# Editing an antibody Fv against KhpA

The target was the RNA-binding protein KhpA from *Desulfobacula phenolica*.

Target sequence: MAPPLIRRNEFGMKTITKKIVQVLVDEPELVCVTEICGKNISILELQVSKSDVGKVIGKQGRTANALRIILSAVSAKAKKRVVLEIID

Starting Fv, numbered sequentially along each chain: VH: EVQLVESGGGLVQPGGSLRLSCAASGFIFSRYQIHWVRQAPGKGLEWVAYIIIYFGKAYYADSVKGRFTISADTSKNTAYLQMNSLRAEDTAVYYCARGRTGALNPGTANDYWGQGTLVTVSS VL: DIQMTQSPSSLSASVGDRVTITCRASQSIDYDLAWYQQKPGKAPKLLIYSNFILQSGVPSRFSGSRSGTDFTLTISSLQPEDFATYYCQQDYAVPPTFGQGTKVEIK

The predicted pose of the binder on its target:
């Protein structure tokens, strides 16, 4: 059963990252996003199947950079910096 | 039927080492996480570590970082907790528990638990 | 670390009572909250995950709700088998921290 309707600003950074990446990859069930809480910075560690790493990074890193820009914009509301790390 | 069975607990002196095992059955082991959660006598639950088995990626509580190592052997469907430099405050029942992965939700809630194994650190 | 503050630490109730237990997160955890039941000498048992979803085999008298960072476990009609200690856990961020527990005792 899906969660009830929630307000726009209640989506977490993990959820947004996971949803975007799941659309980009061939094995969406293997997308794993882990948030590690620091004092002033949270780290999002993203893991995907070996065959999907290239799809997330993109040519010259352009896809990963676009994802980081989106996450930076979303995190401004949270008053907390979030750094995306793609674990290969 | 999903089962997790811990073993390897016992009495050990401060500074000593102990290796716990968590034998898993009834599910595709590599698709899950295995957590270790401990409970000191008369106290609440404290998360210790987990491993994302498929990726071999481990995370640790600050209280055990550098002293404990979680690992998994997919050929034996078994996870391990190597505990070094043990202290009196490590005395607890240690549970292994399965974490949810690959679901639509990003959580790691522990849906199946073993029976626990007692570790006593005492002179 | 995200602190989970559980209240009350204990309560006394009678069979048939409506029981509520509250867990407050020190920061936003989305809906990534689980509730566990533990009886003496036994392992914890998952009741609810993702705040709203009952684990398979858990009776419908258990439910979870959220208001901001305040999460509530409700037992609509307490049964004899529900006398136990209850823990919340956030599984949003590492470390996935537990609340200190709430002991539900027979009045």
């Amino acid at each position: 059963m899906a969660p009830p309707l929630i307000r726009r600003n209640e989506f977490g950074m993990k959820t947004i990252t996971k949803k975007i990446v799941q659309v980009l990859v061939d094995e969406p069930e293997l997308v794993c996003v882990t948030e590690i809480c620091g004092k002033n910075i949270s780290i999002l560690e993203l893991q995907v199947s070996k065959s999907d790493v290239g799809k997330v990074i993109g040519k010259q890193g352009r896809t990963a950079n676009a994802l980081r820009i989106i996450l930076s914009a979303v995190s401004a509301k949270a008053k907390k910096r979030v750094v995306l790390e793609i674990i290969d | 039927e999903v089962q997790l069975v811990e073993s390897g607990g016992g009495l050990v002196q401060p500074g000593g080492s102990l290796r716990l095992s968590c034998a898993a059955s009834g599910f595709i082991f590599s698709r899950y996480q295995i957590h270790w959660v401990r409970q000191a006598p008369g106290k609440g639950l404290e998360w210790v570590a987990y491993i994302i088995i498929y990726f071999g990626k481990a995370y640790y509580a600050d209280s055990v970082k550098g002293r404990f190592t979680i690992s998994a052997d997919t050929s034996k469907n078994t996870a391990y907790l190597q505990m070094n430099s043990l202290r009196a405050e490590d005395t607890a029942v240690y549970y292994c528990a399965r974490g949810r992965t690959g679901a639509l939700n990003p959580g790691t809630a522990n849906d199946y638990w073993g029976q626990g194994t007692l570790v006593t650190v005492s002179s | 670390d995200i602190q989970m503050t559980q209240s009350p630490s204990s309560l006394s109730a009678s069979v048939g009572d409506r029981v509520t237990i509250t867990c407050r997160a020190s920061q936003s955890i989305d809906y990534d909250l689980a509730w566990y039941q533990q009886k003496p000498g036994k392992a914890p048992k998952l009741l609810i995950y993702s705040n709203f979803i009952l684990q398979s085999g858990v009776p419908s008298r258990f439910s979870g709700s959220r208001s901001g960072t305040d999460f509530t476990l409700t037992i609509s009609s307490l049964q004899p088998e529900d006398f136990a200690t209850y823990y919340c856990q956030q599984d949003y961020a590492v470390p996935p921290t537990f609340g200190q527990g709430t002991k539900v005792e027979i009045k």

All structures and outcomes here came from computed predictions, not from measurements.

## Step 1: heavy-chain Y54P and F55Y, light-chain F52D and D91L

In CDR-H2, heavy-chain Tyr54 rested on target Leu30, and Phe55 on target Gln47 and Val48. Light-chain Phe52 (CDR-L2) met target Pro4, while Asp91 (CDR-L3) grazed target Lys14.

For this variant, predicted binding deteriorated sharply, and the starting design was kept. No reliable pose emerged. Proline may have distorted CDR-H2, but its effect was not isolated.

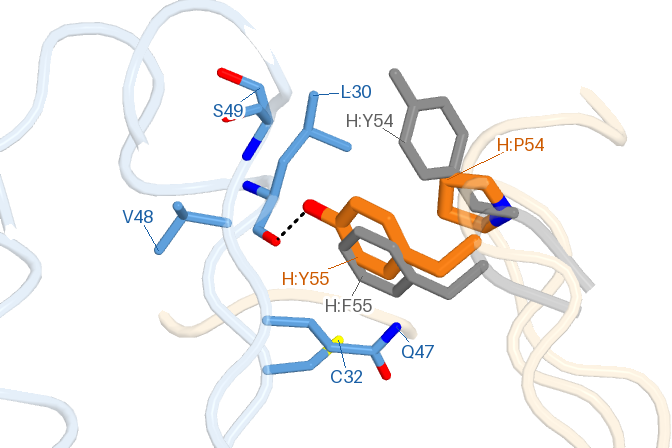
Heavy-chain F55Y and Y54P near target Leu30, Gln47 and Val48, with old side chains gray, new ones orange and target residues blue. The close-ups each come from a single predicted structure, whose polar contacts are dashed; the text goes by what most predictions agree on, which may be fewer bonds.

## Step 2: heavy-chain F55T, light-chain N51A, F52D and A93V

Heavy-chain Phe55 and light-chain Phe52 were replaced again. Light-chain Asn51 had no stable partner, and Ala93 lay against target Glu35 and Cys37.

After these edits, predicted affinity was much lower, and they were discarded. The binder could not be placed reliably, perhaps because two contacting aromatic rings had gone.

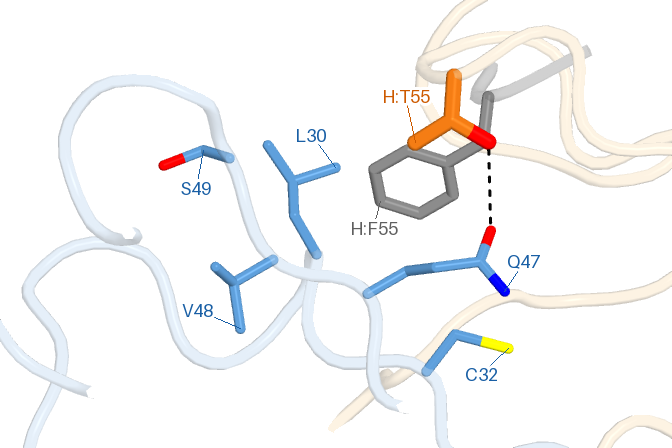
Heavy-chain F55T near target Cys32, Gln47 and Val48.

## Step 3: heavy-chain K57L, Y59N and G102S, light-chain A93W

Heavy-chain Lys57 formed a salt bridge with target Glu45. Heavy-chain Tyr59 hydrogen-bonded to that glutamate and covered target Thr34 and Ile36. Heavy-chain Gly102 brushed target Glu29, and light-chain Ala93 touched target Glu35 and Cys37.

This variant was expected to bind far more weakly than the best design so far and was dropped. Its pose was uncertain, but removing both partners of target Glu45 was a plausible cause.

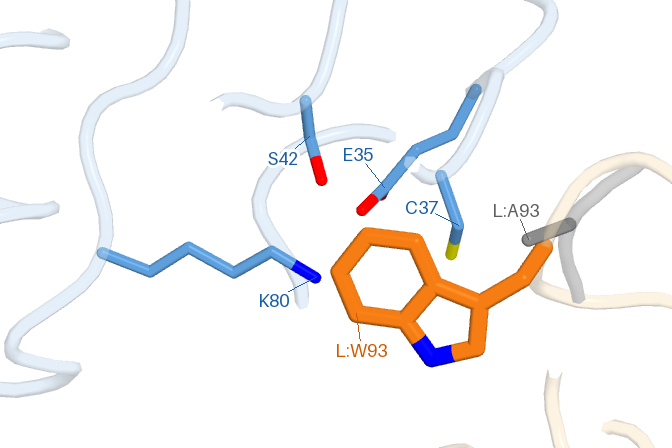
Light-chain A93W, overlaid on the earlier pose, near target Glu35, Cys37 and Lys80.

## Step 4: heavy-chain F55W, light-chain I53L

Heavy-chain Phe55 sat against target Gln47 and Val48, while light-chain Ile53 scarcely reached target Met1.

With these edits, the Fv was predicted to bind much more loosely, so neither was kept. Heavy-chain Trp55 retained both partners, light-chain Leu53 had none, and packing appeared elsewhere with target Gln22 and Ile36. These contacts did not explain the decline.

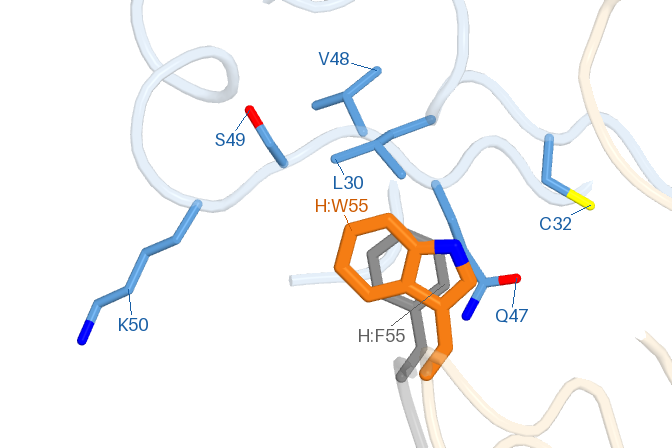
Heavy-chain F55W near target Gln47, Val48 and Ser49.

## Step 5: heavy-chain K57R, light-chain F52D

Heavy-chain Lys57 paired with target Glu45 and leaned on Gln47. Light-chain Phe52 touched target Pro4.

The variant was a stronger binder in the prediction and became the best design so far. Heavy-chain Arg57 kept lysine's contacts and also reached target Ile87. Light-chain Asp52 formed a salt bridge with target Arg7, although light-chain Ala93 lost target Cys37. Arginine's longer reach, the new charge pair, or both may have helped.

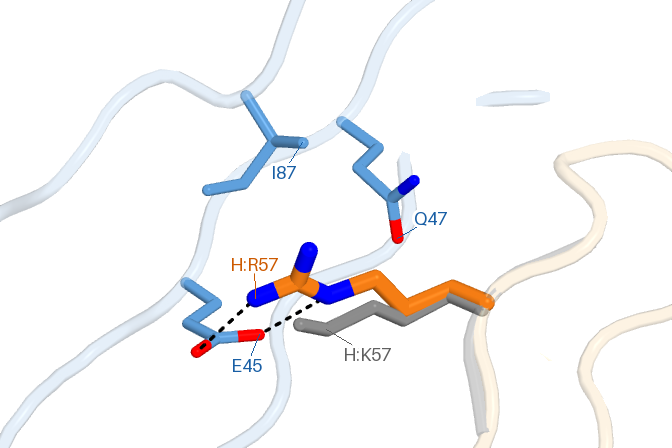
Heavy-chain K57R near target Glu45, Gln47 and Ile87.

## Step 6: light-chain S50L and A93R

Light-chain Ser50 made a backbone hydrogen bond to target Arg7, and light-chain Ala93 contacted target Glu35.

For this pair, computed binding deteriorated greatly, and both edits were dropped. No dependable pose remained to show why. Leucine may have crowded CDR-L2, or arginine may have been repelled by nearby target Lys80.

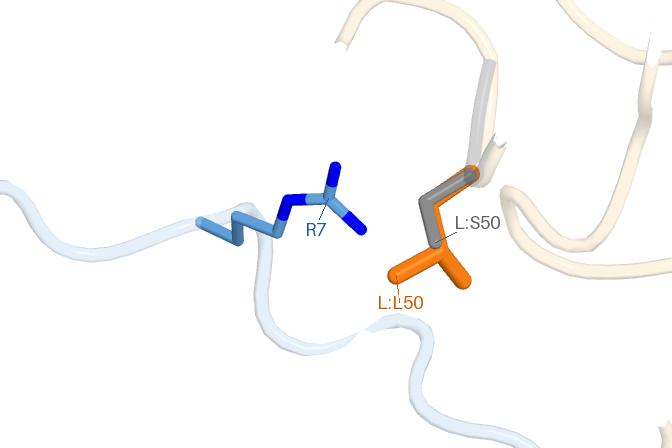
Light-chain S50L, overlaid on the earlier pose, near target Arg7.

## Step 7: heavy-chain L104Y

Heavy-chain Leu104, in CDR-H3, had no persistent target contact.

After L104Y, predicted affinity was about the same, and leucine stayed. Tyrosine found no partner either, which probably explained the tolerance, although neighboring heavy-chain Ala103 now touched target Glu29.

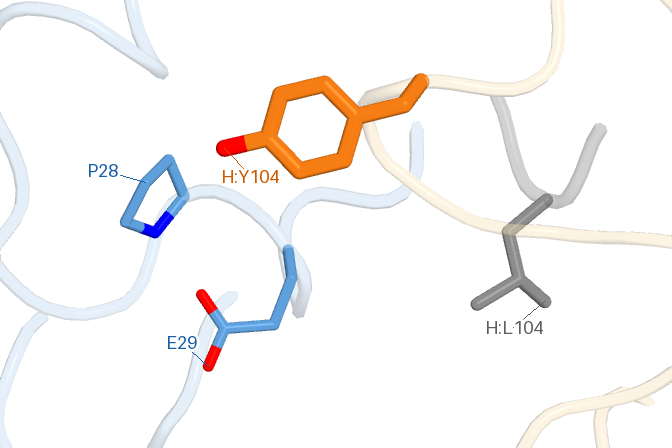
Heavy-chain L104Y near target Pro28 and Glu29, with the old binder overlaid on the new pose.

## Step 8: heavy-chain N105S, light-chain S50Y

Heavy-chain Asn105 grazed target Lys18, while the backbone of light-chain Ser50 bonded to target Arg7.

Compared with the best design so far, this variant was expected to bind more weakly and was set aside. The pose changed: light-chain Tyr50 lay against target Ile41, Ile43 and Val83, and heavy-chain Ser105 brushed target Val83 and Leu84. The bulky ring may have fitted poorly in the earlier arrangement.

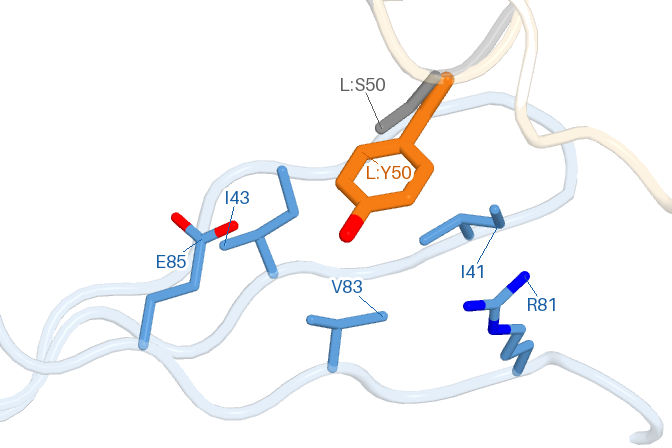
Light-chain S50Y near target Ile41, Ile43 and Val83, with the old binder overlaid on the new pose.

## Step 9: heavy-chain Y50Q and F55Q, light-chain D30W and V94Y

Heavy-chain Tyr50 skimmed target Thr34, and Phe55 covered target Cys32, Gln47 and Val48. Light-chain Asp30 hydrogen-bonded to target Gly12 and Thr15, while Val94 paired backbone to backbone with target Glu35 and Cys37.

This combination was predicted to bind far more loosely and was discarded. No clear pose formed. Lost aromatic packing or disturbed backbone pairing could have contributed.

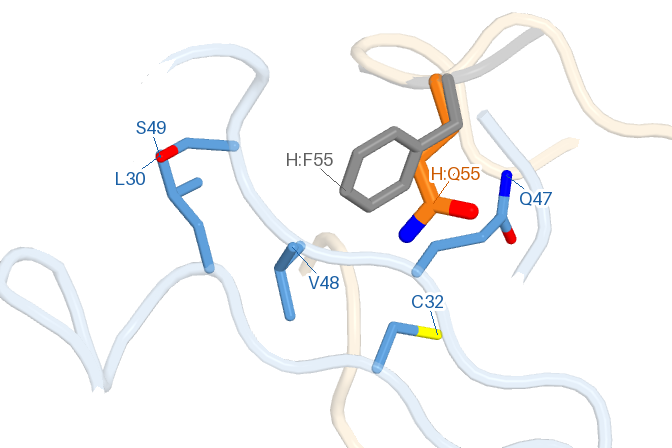
Heavy-chain F55Q, overlaid on the earlier pose, near target Cys32, Gln47 and Val48.

## Step 10: light-chain A93Y

Light-chain Ala93, in CDR-L3, touched only target Glu35 at this stage.

The A93Y variant was a stronger predicted binder and became the best design so far. Tyrosine lay across target Glu35 and Cys37 and hydrogen-bonded to target Lys80. Its ring probably covered surface that alanine's methyl group could not reach.

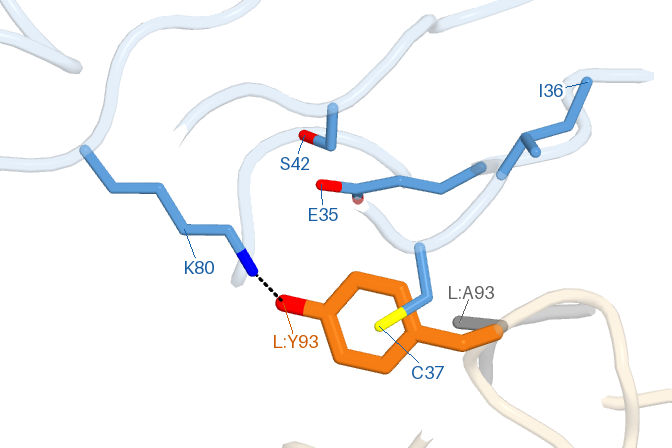
Light-chain A93Y near target Glu35, Cys37 and Lys80.

## Step 11: heavy-chain Y59D, light-chain Y31S

Heavy-chain Tyr59 rested on target Thr34, Ile36 and Glu45, hydrogen-bonding to the last. Light-chain Tyr31 grazed target Arg7 and Arg8.

For this variant, modelled binding deteriorated severely, so both tyrosines stayed. Neither replacement held a target contact, and light-chain Val94 lost target Ile36. Aspartate probably sacrificed packing while bringing a like charge near target Glu45, though Y31S may also have mattered.

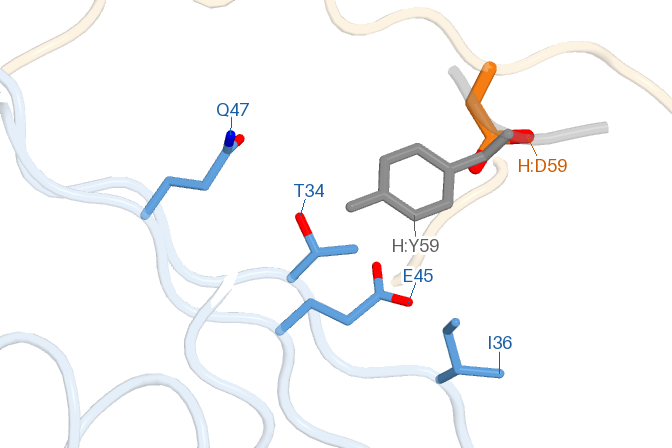
Heavy-chain Y59D near target Thr34, Ile36 and Glu45.

## Step 12: light-chain P96E

Light-chain Pro96, in CDR-L3, made no lasting target contact.

After P96E, computed affinity was essentially unchanged, and proline was retained. Glutamate also lacked a partner, suggesting that this position contributed little directly. Heavy-chain Gly102 lost a backbone hydrogen bond to target Lys18 without evident cost.

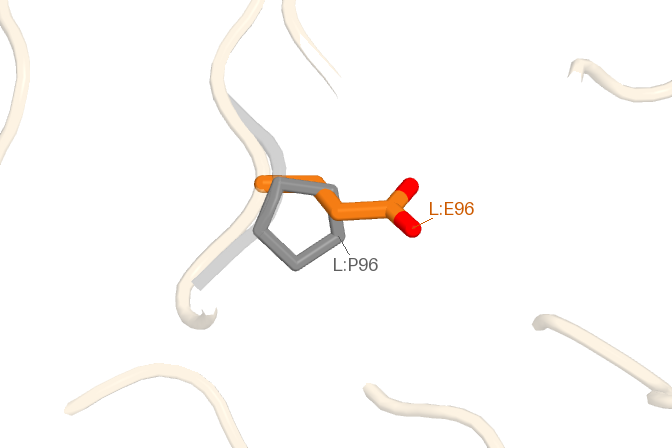
Light-chain P96E, with no target residue close enough to draw.

## Step 13: heavy-chain F55Y, light-chain Y93V

Heavy-chain Phe55 contacted target Cys32, Gln47 and Val48. Light-chain Tyr93 engaged target Glu35, Cys37 and Lys80.

The variant was expected to bind more weakly than the best design so far and was not adopted. Heavy-chain Tyr55 preserved the packing and added hydrogen bonds to the target backbone at Leu30, Val48 and Ser49. Light-chain Val93 still touched target Glu35 and Cys37 but missed Lys80. Shrinking that side chain may have outweighed the added bonds.

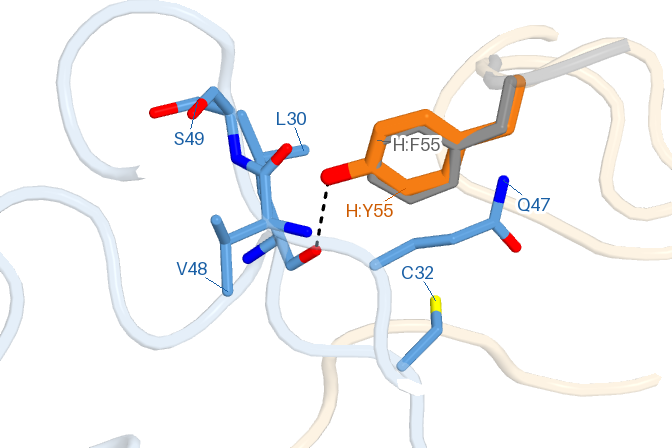
Heavy-chain F55Y near target Leu30, Val48 and Ser49.

## Step 14: heavy-chain Y59W

Heavy-chain Tyr59 combined packing against target Thr34, Ile36 and Glu45 with a hydrogen bond to that glutamate.

With Y59W, the Fv was predicted to bind more loosely, and tyrosine was kept. Tryptophan maintained the packing but not the bond. Heavy-chain Arg57 also lost target Ile87, and light-chain Val94 lost target Ile36 and Cys37. Both the missing hydroxyl and the extra bulk probably mattered.

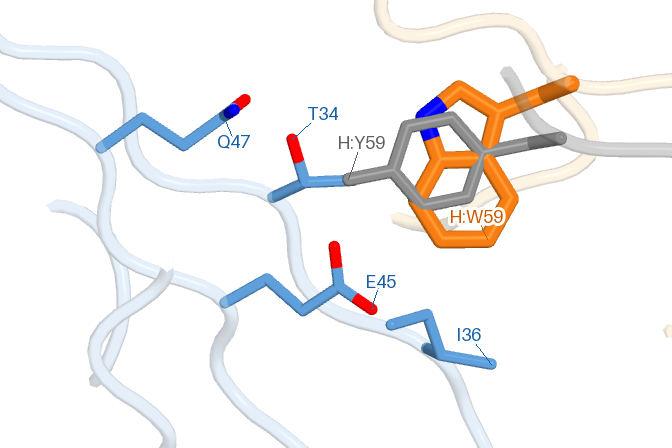
Heavy-chain Y59W near target Thr34, Ile36 and Glu45.

## Step 15: heavy-chain F55Y, L104G and P106N, light-chain D30Y

In the heavy chain, Phe55 covered target Cys32, Gln47 and Val48, whereas Leu104 had no regular partner and Pro106 grazed target Lys14. Light-chain Asp30 hydrogen-bonded to target Gly12 and Thr15.

This variant was a stronger predicted binder than the best design so far, and all its edits were kept. Heavy-chain Tyr55 retained the packing and bonded to the target backbone at Leu30 and Ser49. Heavy-chain Asn106 made a backbone hydrogen bond to target Lys14, and heavy-chain Gly104 brushed target Lys18. Light-chain Tyr30 spread over target Glu10, Phe11 and Gly12.

These gains apparently outweighed losing the salt bridge from light-chain Asp32 to target Lys14 and the bond from light-chain Tyr93 to target Lys80. No single edit could be credited.

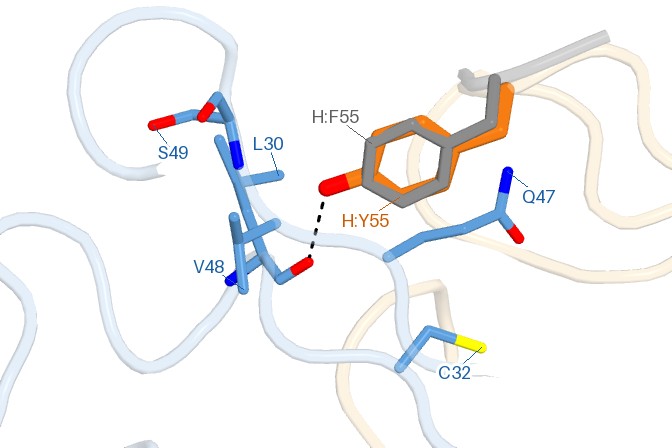
Heavy-chain F55Y near target Leu30, Cys32, Gln47, Val48 and Ser49.

## The final design

The best design overall carried heavy-chain F55Y, K57R, L104G and P106N with light-chain D30Y, F52D and A93Y. It was predicted to bind far better than the starting Fv, through a confidently modelled interface.

Final sequence: VH: EVQLVESGGGLVQPGGSLRLSCAASGFIFSRYQIHWVRQAPGKGLEWVAYIIIYYGRAYYADSVKGRFTISADTSKNTAYLQMNSLRAEDTAVYYCARGRTGAGNNGTANDYWGQGTLVTVSS VL: DIQMTQSPSSLSASVGDRVTITCRASQSIYYDLAWYQQKPGKAPKLLIYSNDILQSGVPSRFSGSRSGTDFTLTISSLQPEDFATYYCQQDYYVPPTFGQGTKVEIK

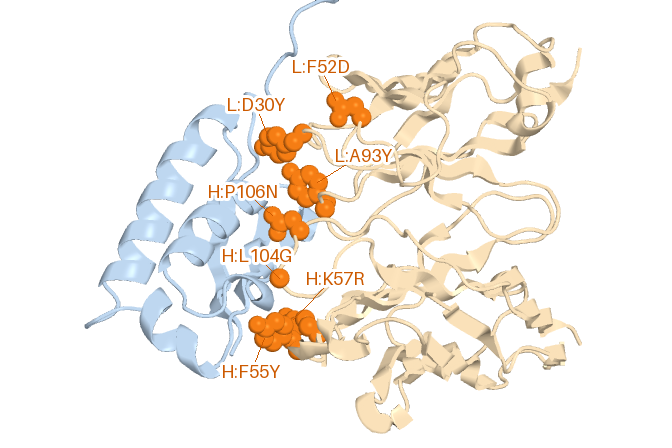
The final complex, with the target pale blue, the binder pale orange and side chains that differ from the start as orange spheres.

## What KhpA wanted from a binder

The predictions favored a CDR-H2 combining aromatic packing with polar partners for target Glu45: a positive side chain at heavy-chain 57 and tyrosine at 59. The better designs had phenylalanine or tyrosine at heavy-chain 55, with Tyr54 beside it on target Leu30.

In CDR-L3, they favored tyrosine at light-chain 93, the only improvement traced to a single edit. On either side, light-chain Tyr92 engaged target Lys14 and Glu35, and light-chain Val94 paired with the backbone of a target strand. The target's N-terminal loop accepted an aromatic ring at light-chain 30 and complementary charges, with light-chain Asp52 finally meeting target Arg8 and light-chain Arg66 meeting target Glu10.

The predictions disfavored tryptophan at heavy-chain 59. Variants also fared poorly with small polar residues there, with threonine, glutamine or tryptophan at heavy-chain 55, or with bulky residues at light-chain 50, although each of those edits came with others.